Design review of a minibinder against ZapA

The site on cell division protein ZapA from Alphaproteobacteria poses a problem of mixed chemistry. Its helices expose leucine, isoleucine, methionine and tryptophan side chains among charged ones, many of them acidic. A binder has to cover the greasy surface without stranding those charges away from water or a partner.

Target sequence: MGSLTVKVNGRSYPIICGDGEESHLEYLAEFVDKKVLDLTESVGNASEGQLLLMACLLIADDLSQAYETIEKLRDGADGEGGAPAHDAWAEKLEAIAQKLESA

The starting design is a 71-residue minibinder with three helices: SRRERERLVREAYEILQPILKAPYIKARIVRILERIVRALEGEESELVRRVIEAYREILRLFFRQLFGASQ

This is the structural model for those sequences.
Amino acid sequence: MGSLTVKVNGRSYPIICGDGEESHLEYLAEFVDKKVLDLTESVGNASEGQLLLMACLLIADDLSQAYETIEKLRDGADGEGGAPAHDAWAEKLEAIAQKLESA
Amino acid sequence: SRRERERLVREAYEILQPILKAPYIKARIVRILERIVRALEGEESELVRRVIEAYREILRLFFRQLFGASQ
Repeated sequence: MGSLTVKVNGRSYPIICGDGEESHLEYLAEFVDKKVLDLTESVGNASEGQLLLMACLLIADDLSQAYETIEKLRDGADGEGGAPAHDAWAEKLEAIAQKLESA
Repeated sequence: SRRERERLVREAYEILQPILKAPYIKARIVRILERIVRALEGEESELVRRVIEAYREILRLFFRQLFGASQ
């Protein structure tokens, strides 16, 4: 059995893991910590539980989007349904993000 | 190209204005904005600062939306 201590939002959590899982769990904890720290800097006076829940919701939404993308690729994706204002904004922002992320 | 990046940042800022006044904010928008802000890390233009500030306000509004009254 292996062990490590991860830090999320300034709090340390000792955890026990299978041998060889340490690096992966450290990466996951760092991913979660980055989300929480970004929220903490923006949202003052928030309880730790609320910050963690908001981070979890955003991570879960990332997962949901990944599933939608996978389904789109498998189905030959022509999912141009009607778009309320949020969908139009999201499409434009997505294009901007992709262009900024490509060198 | 620096000119292309300036155009993209200006476009993002313009889209953020109606989002800031929307009755609610979808998590998908927050997620995409996080990617945009991450791609702009280290840039020091005034317009980039404005985009980052708008993003942080969107995070505050999204938090209030999720949990209701202020804390």

All structures and binding effects described here are computed, not measured.

At the start, binder helix 1 lies along the target's C-terminal helix, from W89 to L100. Binder helix 2 touches that same helix and also the target's middle stretch, from L58 to E68. Binder helix 3 covers target residues from D38 to L58. Each mutant is made from the best design so far, called the parent, and is compared with it.

Mutant 1. Owing to I29N/F63H, the complex is predicted to strengthen. In binder helix 3, H63 keeps the phenylalanine's contacts with target V43, A46, Q50 and M54 and adds a hydrogen bond to Q50. A ring with polar nitrogens plausibly suits this partly polar patch. In helix 2, I29 lay against target H86 and W89, whereas N29 touches target L93. Elsewhere, binder F67 gains target M54, while binder F62 and Y24 lose contacts. The new hydrogen bond may explain the gain, but neither change is tested alone. Both are carried forward.

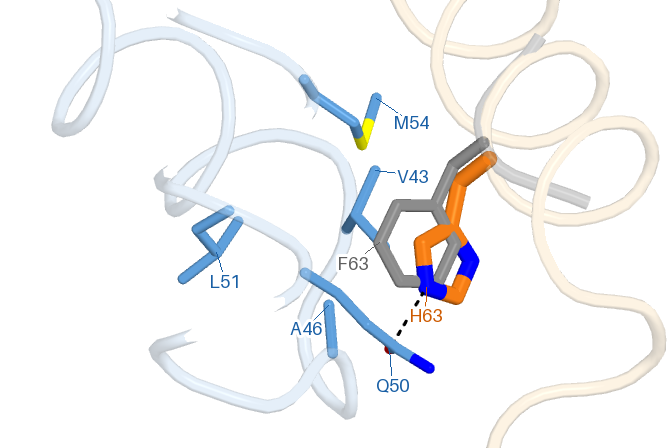
F63H is shown with target V43, A46, Q50 and M54, with the old side chain in gray, the new one in orange and target residues in blue. The close-ups each come from a single predicted structure, whose polar contacts are dashed; a bond that most other predictions lack is treated as absent in the text.

Mutant 2. Toward ZapA, R31H/I36A is predicted to be a worse binder than the parent. Both changes lie in helix 2. Binder R31 forms salt bridges with target D61 and D62. The shorter, mostly neutral histidine still touches both and hydrogen bonds to the backbone of target L58, but the salt bridges are gone. Binder I36 spans target L93, I96 and A97, of which alanine reaches only A97. Lost charge pairing, thinner hydrophobic cover or both could account for the result, and the parent stays.

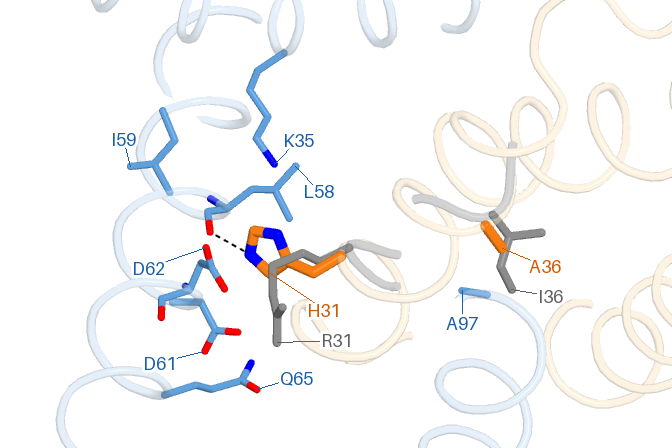
R31H and I36A are shown with target L58, D61, D62, Q65 and A97.

Mutant 3. The modelled affinity of R31W/L59M, set against the parent, comes out behind. Tryptophan at binder position 31 rests against target F31, K35 and D62, but cannot pair with the acids as arginine does. In helix 3, M59 keeps the leucine's contacts with target L39 and S42. Some neighbouring contacts also shift, but the likeliest reading is that aromatic bulk does not replace a positive charge beside target D61 and D62. Neither change is kept.

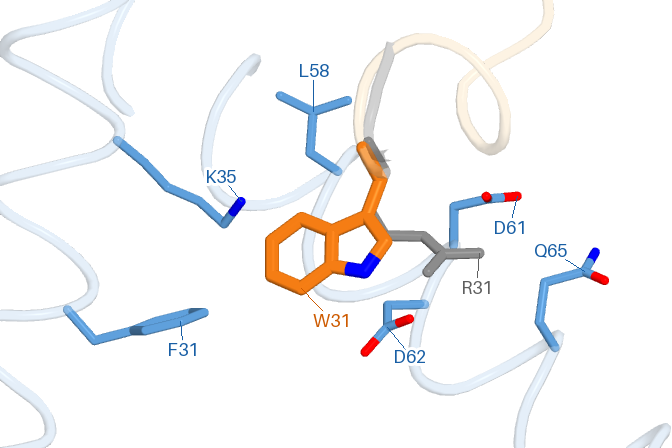
R31W is shown with target F31, K35, D61 and D62.

Mutant 4. Flag on P18Q/R35L: the prediction is a possible affinity loss. In helix 1, Q18 stays against target W89, as the proline does, and adds a hydrogen bond to it. In helix 2, R35 pairs with target E94 and E101 and lies over A97, while leucine only grazes A97 and E101. A short hydrocarbon offers little to the flanking glutamates, so the missing salt bridges are the more probable cause. The parent is retained.

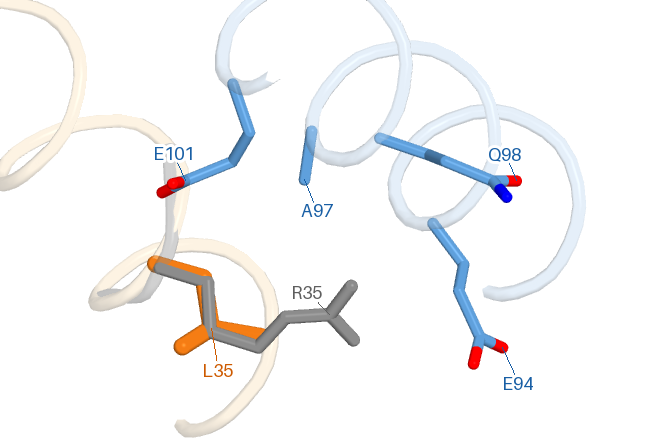
R35L is shown with target E94, A97, Q98 and E101.

Mutant 5. If L8W/A27Y goes ahead, the parent is expected to be matched as a binder of ZapA. In helix 1, W8 keeps the leucine's contacts with target K99 and L100 but trades I96 for A103. At the start of helix 2, A27 touches only target D61, and tyrosine extends to L57 and L58 as well. The larger rings seem to find room, yet together bring no net benefit, and they are not adopted.

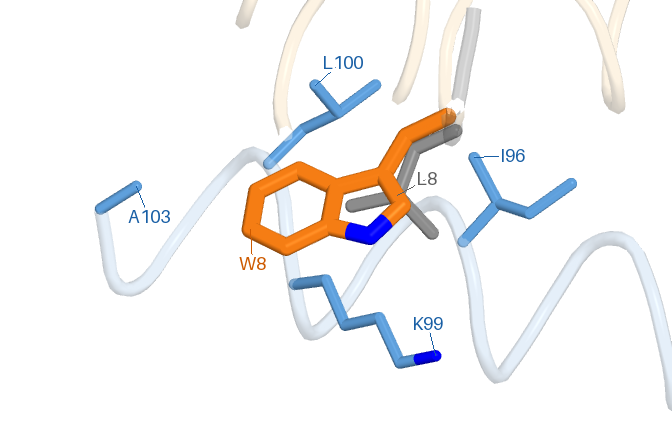
L8W is shown with target I96, K99, L100 and A103.

Mutant 6. Owing to R5Y/I36R, the modelled complex weakens sharply. In the parent, R5 in helix 1 hydrogen bonds to the backbone of target L100, and binder I36 sits on target L93, I96 and A97. The mutant cannot be placed reliably on the target, so its contacts are unknown. Forcing a charged arginine onto that hydrophobic patch is a reasonable suspect, although R5Y may contribute. Both changes are dropped.

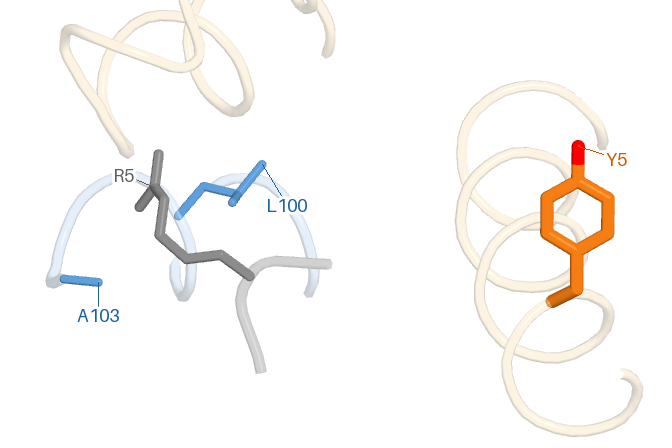
R5Y is shown near target L100 and A103, with the mutant laid onto the parent's pose.

Mutant 7. Toward ZapA, P18T/R35Y is predicted to be a far worse binder than the parent. Binder P18 had touched target W89, and binder R35 had bridged target E94 and E101. No trustworthy arrangement emerges to show what their replacements do. Tyrosine, like leucine before it, lacks the positive charge, which fits a need for arginine here. However, both mutants also alter binder position 18, and the contacts do not explain why this loss is larger. The parent stands.

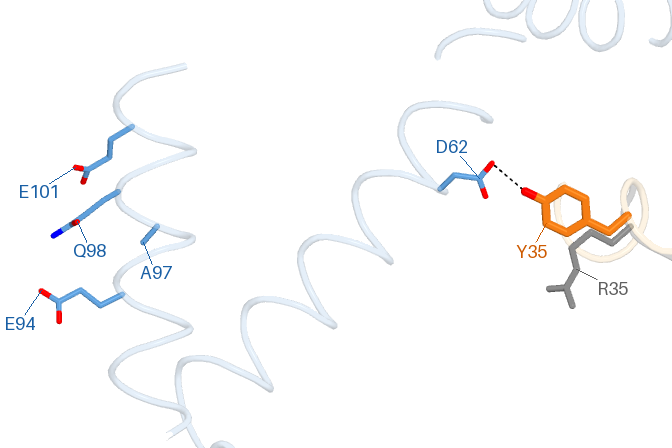
R35Y is shown with target E94, A97, Q98 and E101.

Mutant 8. The computed affinity of I36A/L66V comes out behind that of the parent. Alanine at binder position 36 again keeps target A97 and gives up L93 and I96. In helix 3, V66 touches target L57 just as the leucine does. I36A has now accompanied a loss with two different partners, which suggests that this patch needs a sizeable hydrophobic side chain to fill it. Neither change is carried forward.

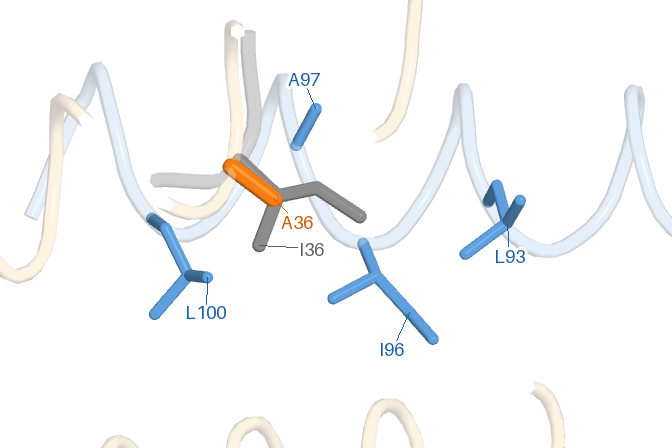
I36A is shown with target L93, I96, A97 and L100.

Mutant 9. Flag on P18F/E34H: possibly no effect on predicted affinity. Binder F18 lies against target W89, as proline does. In helix 2, E34 has a mixed setting, forming a salt bridge with target K35 while sitting near the like charge of target D38. Histidine gives up the bridge and instead touches and hydrogen bonds to D38. These effects may roughly cancel, and the parent is unchanged.

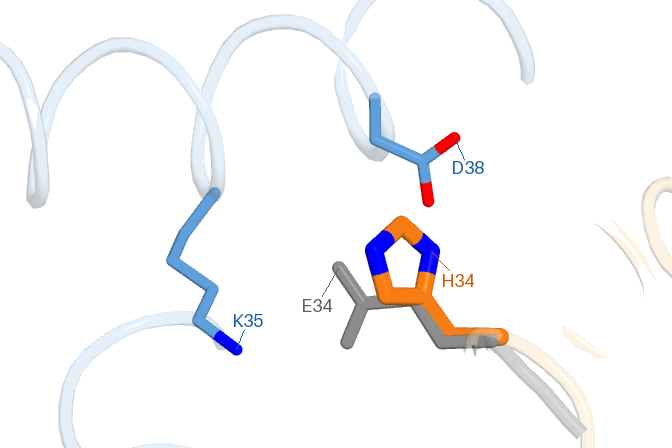
E34H is shown with target K35 and D38.

Mutant 10. If E4R/E34L goes ahead, the parent is expected to be outperformed as a binder of ZapA. Binder position 4, in helix 1, only brushes target K99 with either side chain. Binder L34 loses the salt bridge to target K35, but it removes the repulsion with target D38 and rests against that residue. Binder R28 also gains a salt bridge to target D61, though it did so in the previous mutant without a net gain. Both changes make the binder more positive, which may suit an acidic target, but their shares cannot be separated. This mutant becomes the parent.

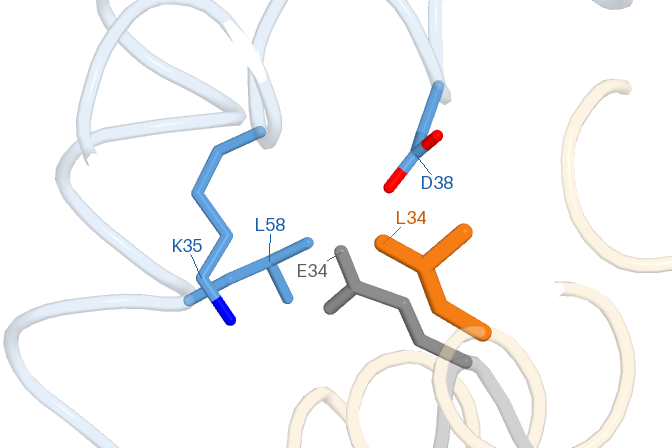
E34L is shown with target K35, D38 and L58.

Mutant 11. Owing to R28E/L33E, the complex is predicted to weaken greatly. In helix 2, R28 pairs with target D61 and E68 and touches Q65. Glutamate forfeits those bridges and ends up against target A90, close to the like charge of target D87. Binder E33 still touches target L93, but puts a carboxylate where leucine offered hydrocarbon. Charge repulsion and the cost of stripping water from an acid probably both contribute. The changes are discarded.

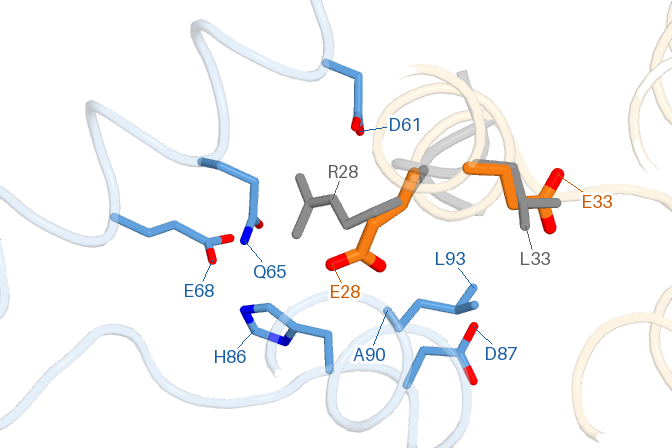
R28E and L33E are shown with target D61, E68, D87, A90 and L93.

Mutant 12. Toward ZapA, I19F/L34G is modelled to be about as good a binder as the parent. In helix 1, F19 keeps the isoleucine's contact with target W89 and reaches L93 too, while binder L8 and A12 lose target I96. Glycine at binder position 34 gives up the contact with target D38. Either the leucine's contact matters little or the phenylalanine makes up for it. The parent is kept.

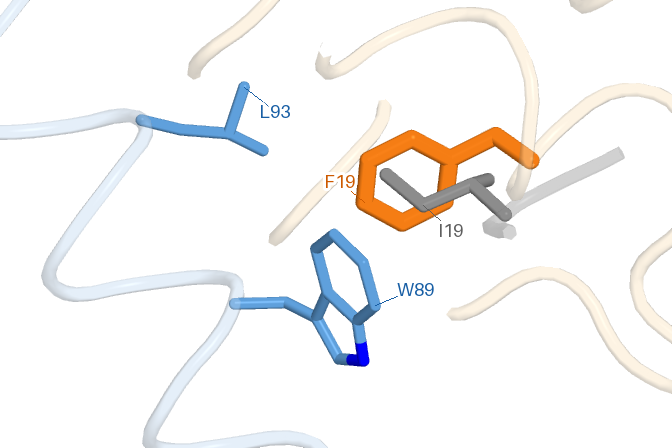
I19F is shown with target W89 and L93.

Mutant 13. The predicted affinity of R38K/Y55F, set against the parent, comes out ahead. In binder helix 2, K38 touches and forms a salt bridge with target D38, just as arginine does. In helix 3, Y55 only skims target D38 and S42, and phenylalanine, lacking the hydroxyl, makes no lasting contact. Binder N29 gains a hydrogen bond to the backbone of target A90, but that bond also appears in mutants that fare worse. The contacts do not really explain the gain. Both changes are carried forward.

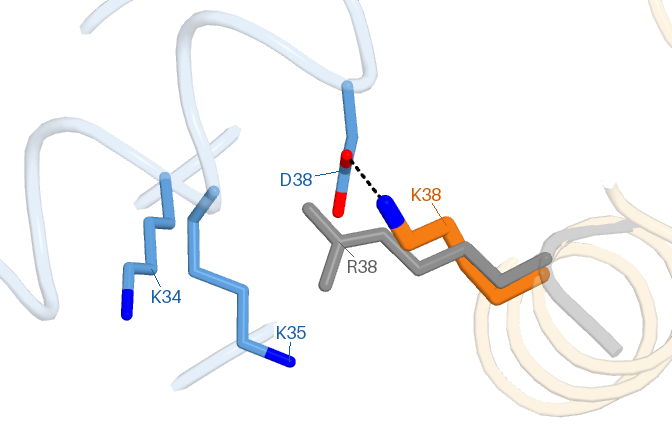
R38K is shown with target K34, K35 and D38.

Mutant 14. Flag on R5K/S70N: computed affinity is possibly unaffected. Binder R5 lies against target L100 and hydrogen bonds to its backbone, whereas lysine hardly reaches it. Binder position 70, in the tail after helix 3, has no stable contact with either side chain. The arginine's hydrogen bond therefore looks dispensable, which adds to the suspicion of I36R in mutant 6. The parent stays.

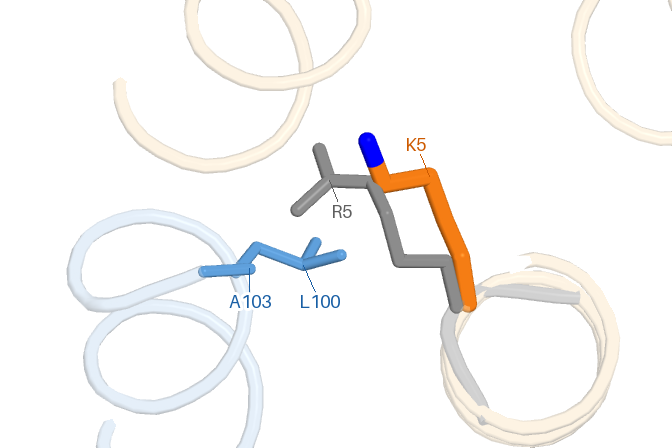
R5K is shown with target L100 and A103.

Mutant 15. If R7A/R56K goes ahead, the parent is expected to be equalled as a binder. Position 7 in helix 1 has no persistent target contact before or after. In helix 3, K56 preserves the arginine's salt bridge with target E41 and its contact with S42, so either positive side chain appears to serve. Neither change is adopted.

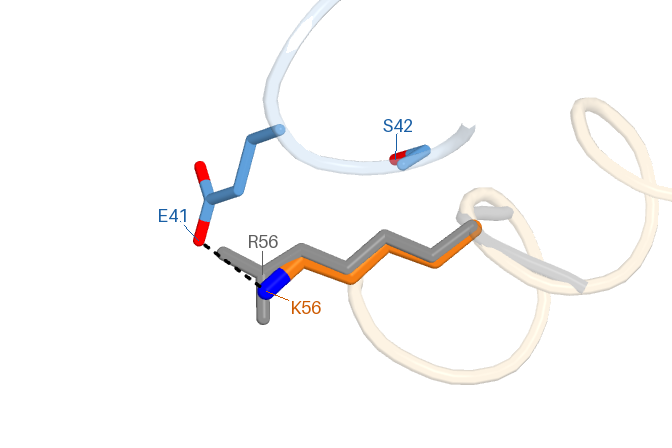
R56K is shown with target E41 and S42.

Mutant 16. With I32L/S45G, the complex is predicted to hold about as well as before. In helix 2, L32 covers target A90, L93 and E94, as its isomer does. Binder position 45 sits in a loop and makes no steady contact either way. Binder R35 loses its salt bridge to target E94 without evident cost, so that particular bridge may not be essential while the charge remains. The parent is retained.

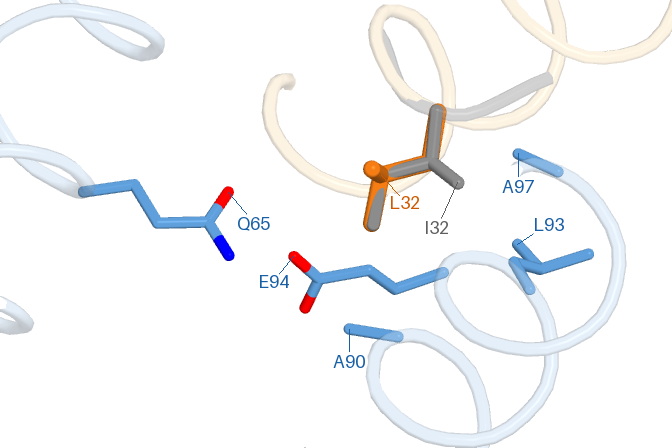
I32L is shown with target A90, L93 and E94.

The best design overall is mutant 13, which carries E4R/I29N/E34L/R38K/Y55F/F63H. It is predicted to bind far better than the starting design, and its interface is modelled with confidence.

Final sequence: SRRRRERLVREAYEILQPILKAPYIKARNVRILLRIVKALEGEESELVRRVIEAFREILRLFHRQLFGASQ

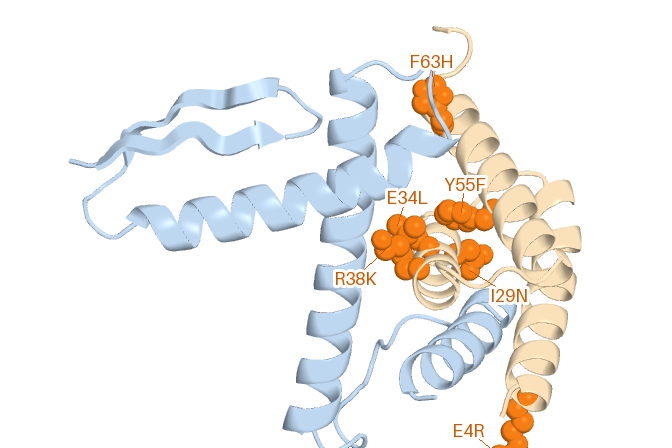
The final complex is shown with the target in pale blue, the binder in pale orange and the side chains that differ from the start as orange spheres.

The predictions favor a hydrophobic face against the target's C-terminal helix, bordered by positive charges. Every mutant alters two residues, so preferences at single positions remain inferences. On the hydrophobic face, binder position 36 has the best-supported need for a sizeable aliphatic side chain, over target L93, I96 and A97. Binder L33 and either isoleucine or leucine at 32 continue that surface. Helix 1 covers target W89 to L100 and accepts aromatic residues at binder positions 8, 18 and 19 without evident gain.

For charge, the predictions favor binder R28 facing target D61 and E68, binder R31 facing target D61 and D62, and binder R35 facing target E94 and E101. Lysine at binder position 38 pairs with target D38, and lysine or arginine at 56 pairs with target E41. Helix 3 covers target L39, L53, M54 and L57 with binder L59, L66 and F67, while binder H63 offers both a ring and a hydrogen bond beside target Q50. Binder R4, N29, L34 and F55 belong to favored pairs, though their individual worth is unresolved. The predictions disfavor replacing the arginines at binder positions 28, 31 and 35 with neutral or acidic residues, shrinking position 36, and putting a charge on the hydrophobic face at 33 or 36.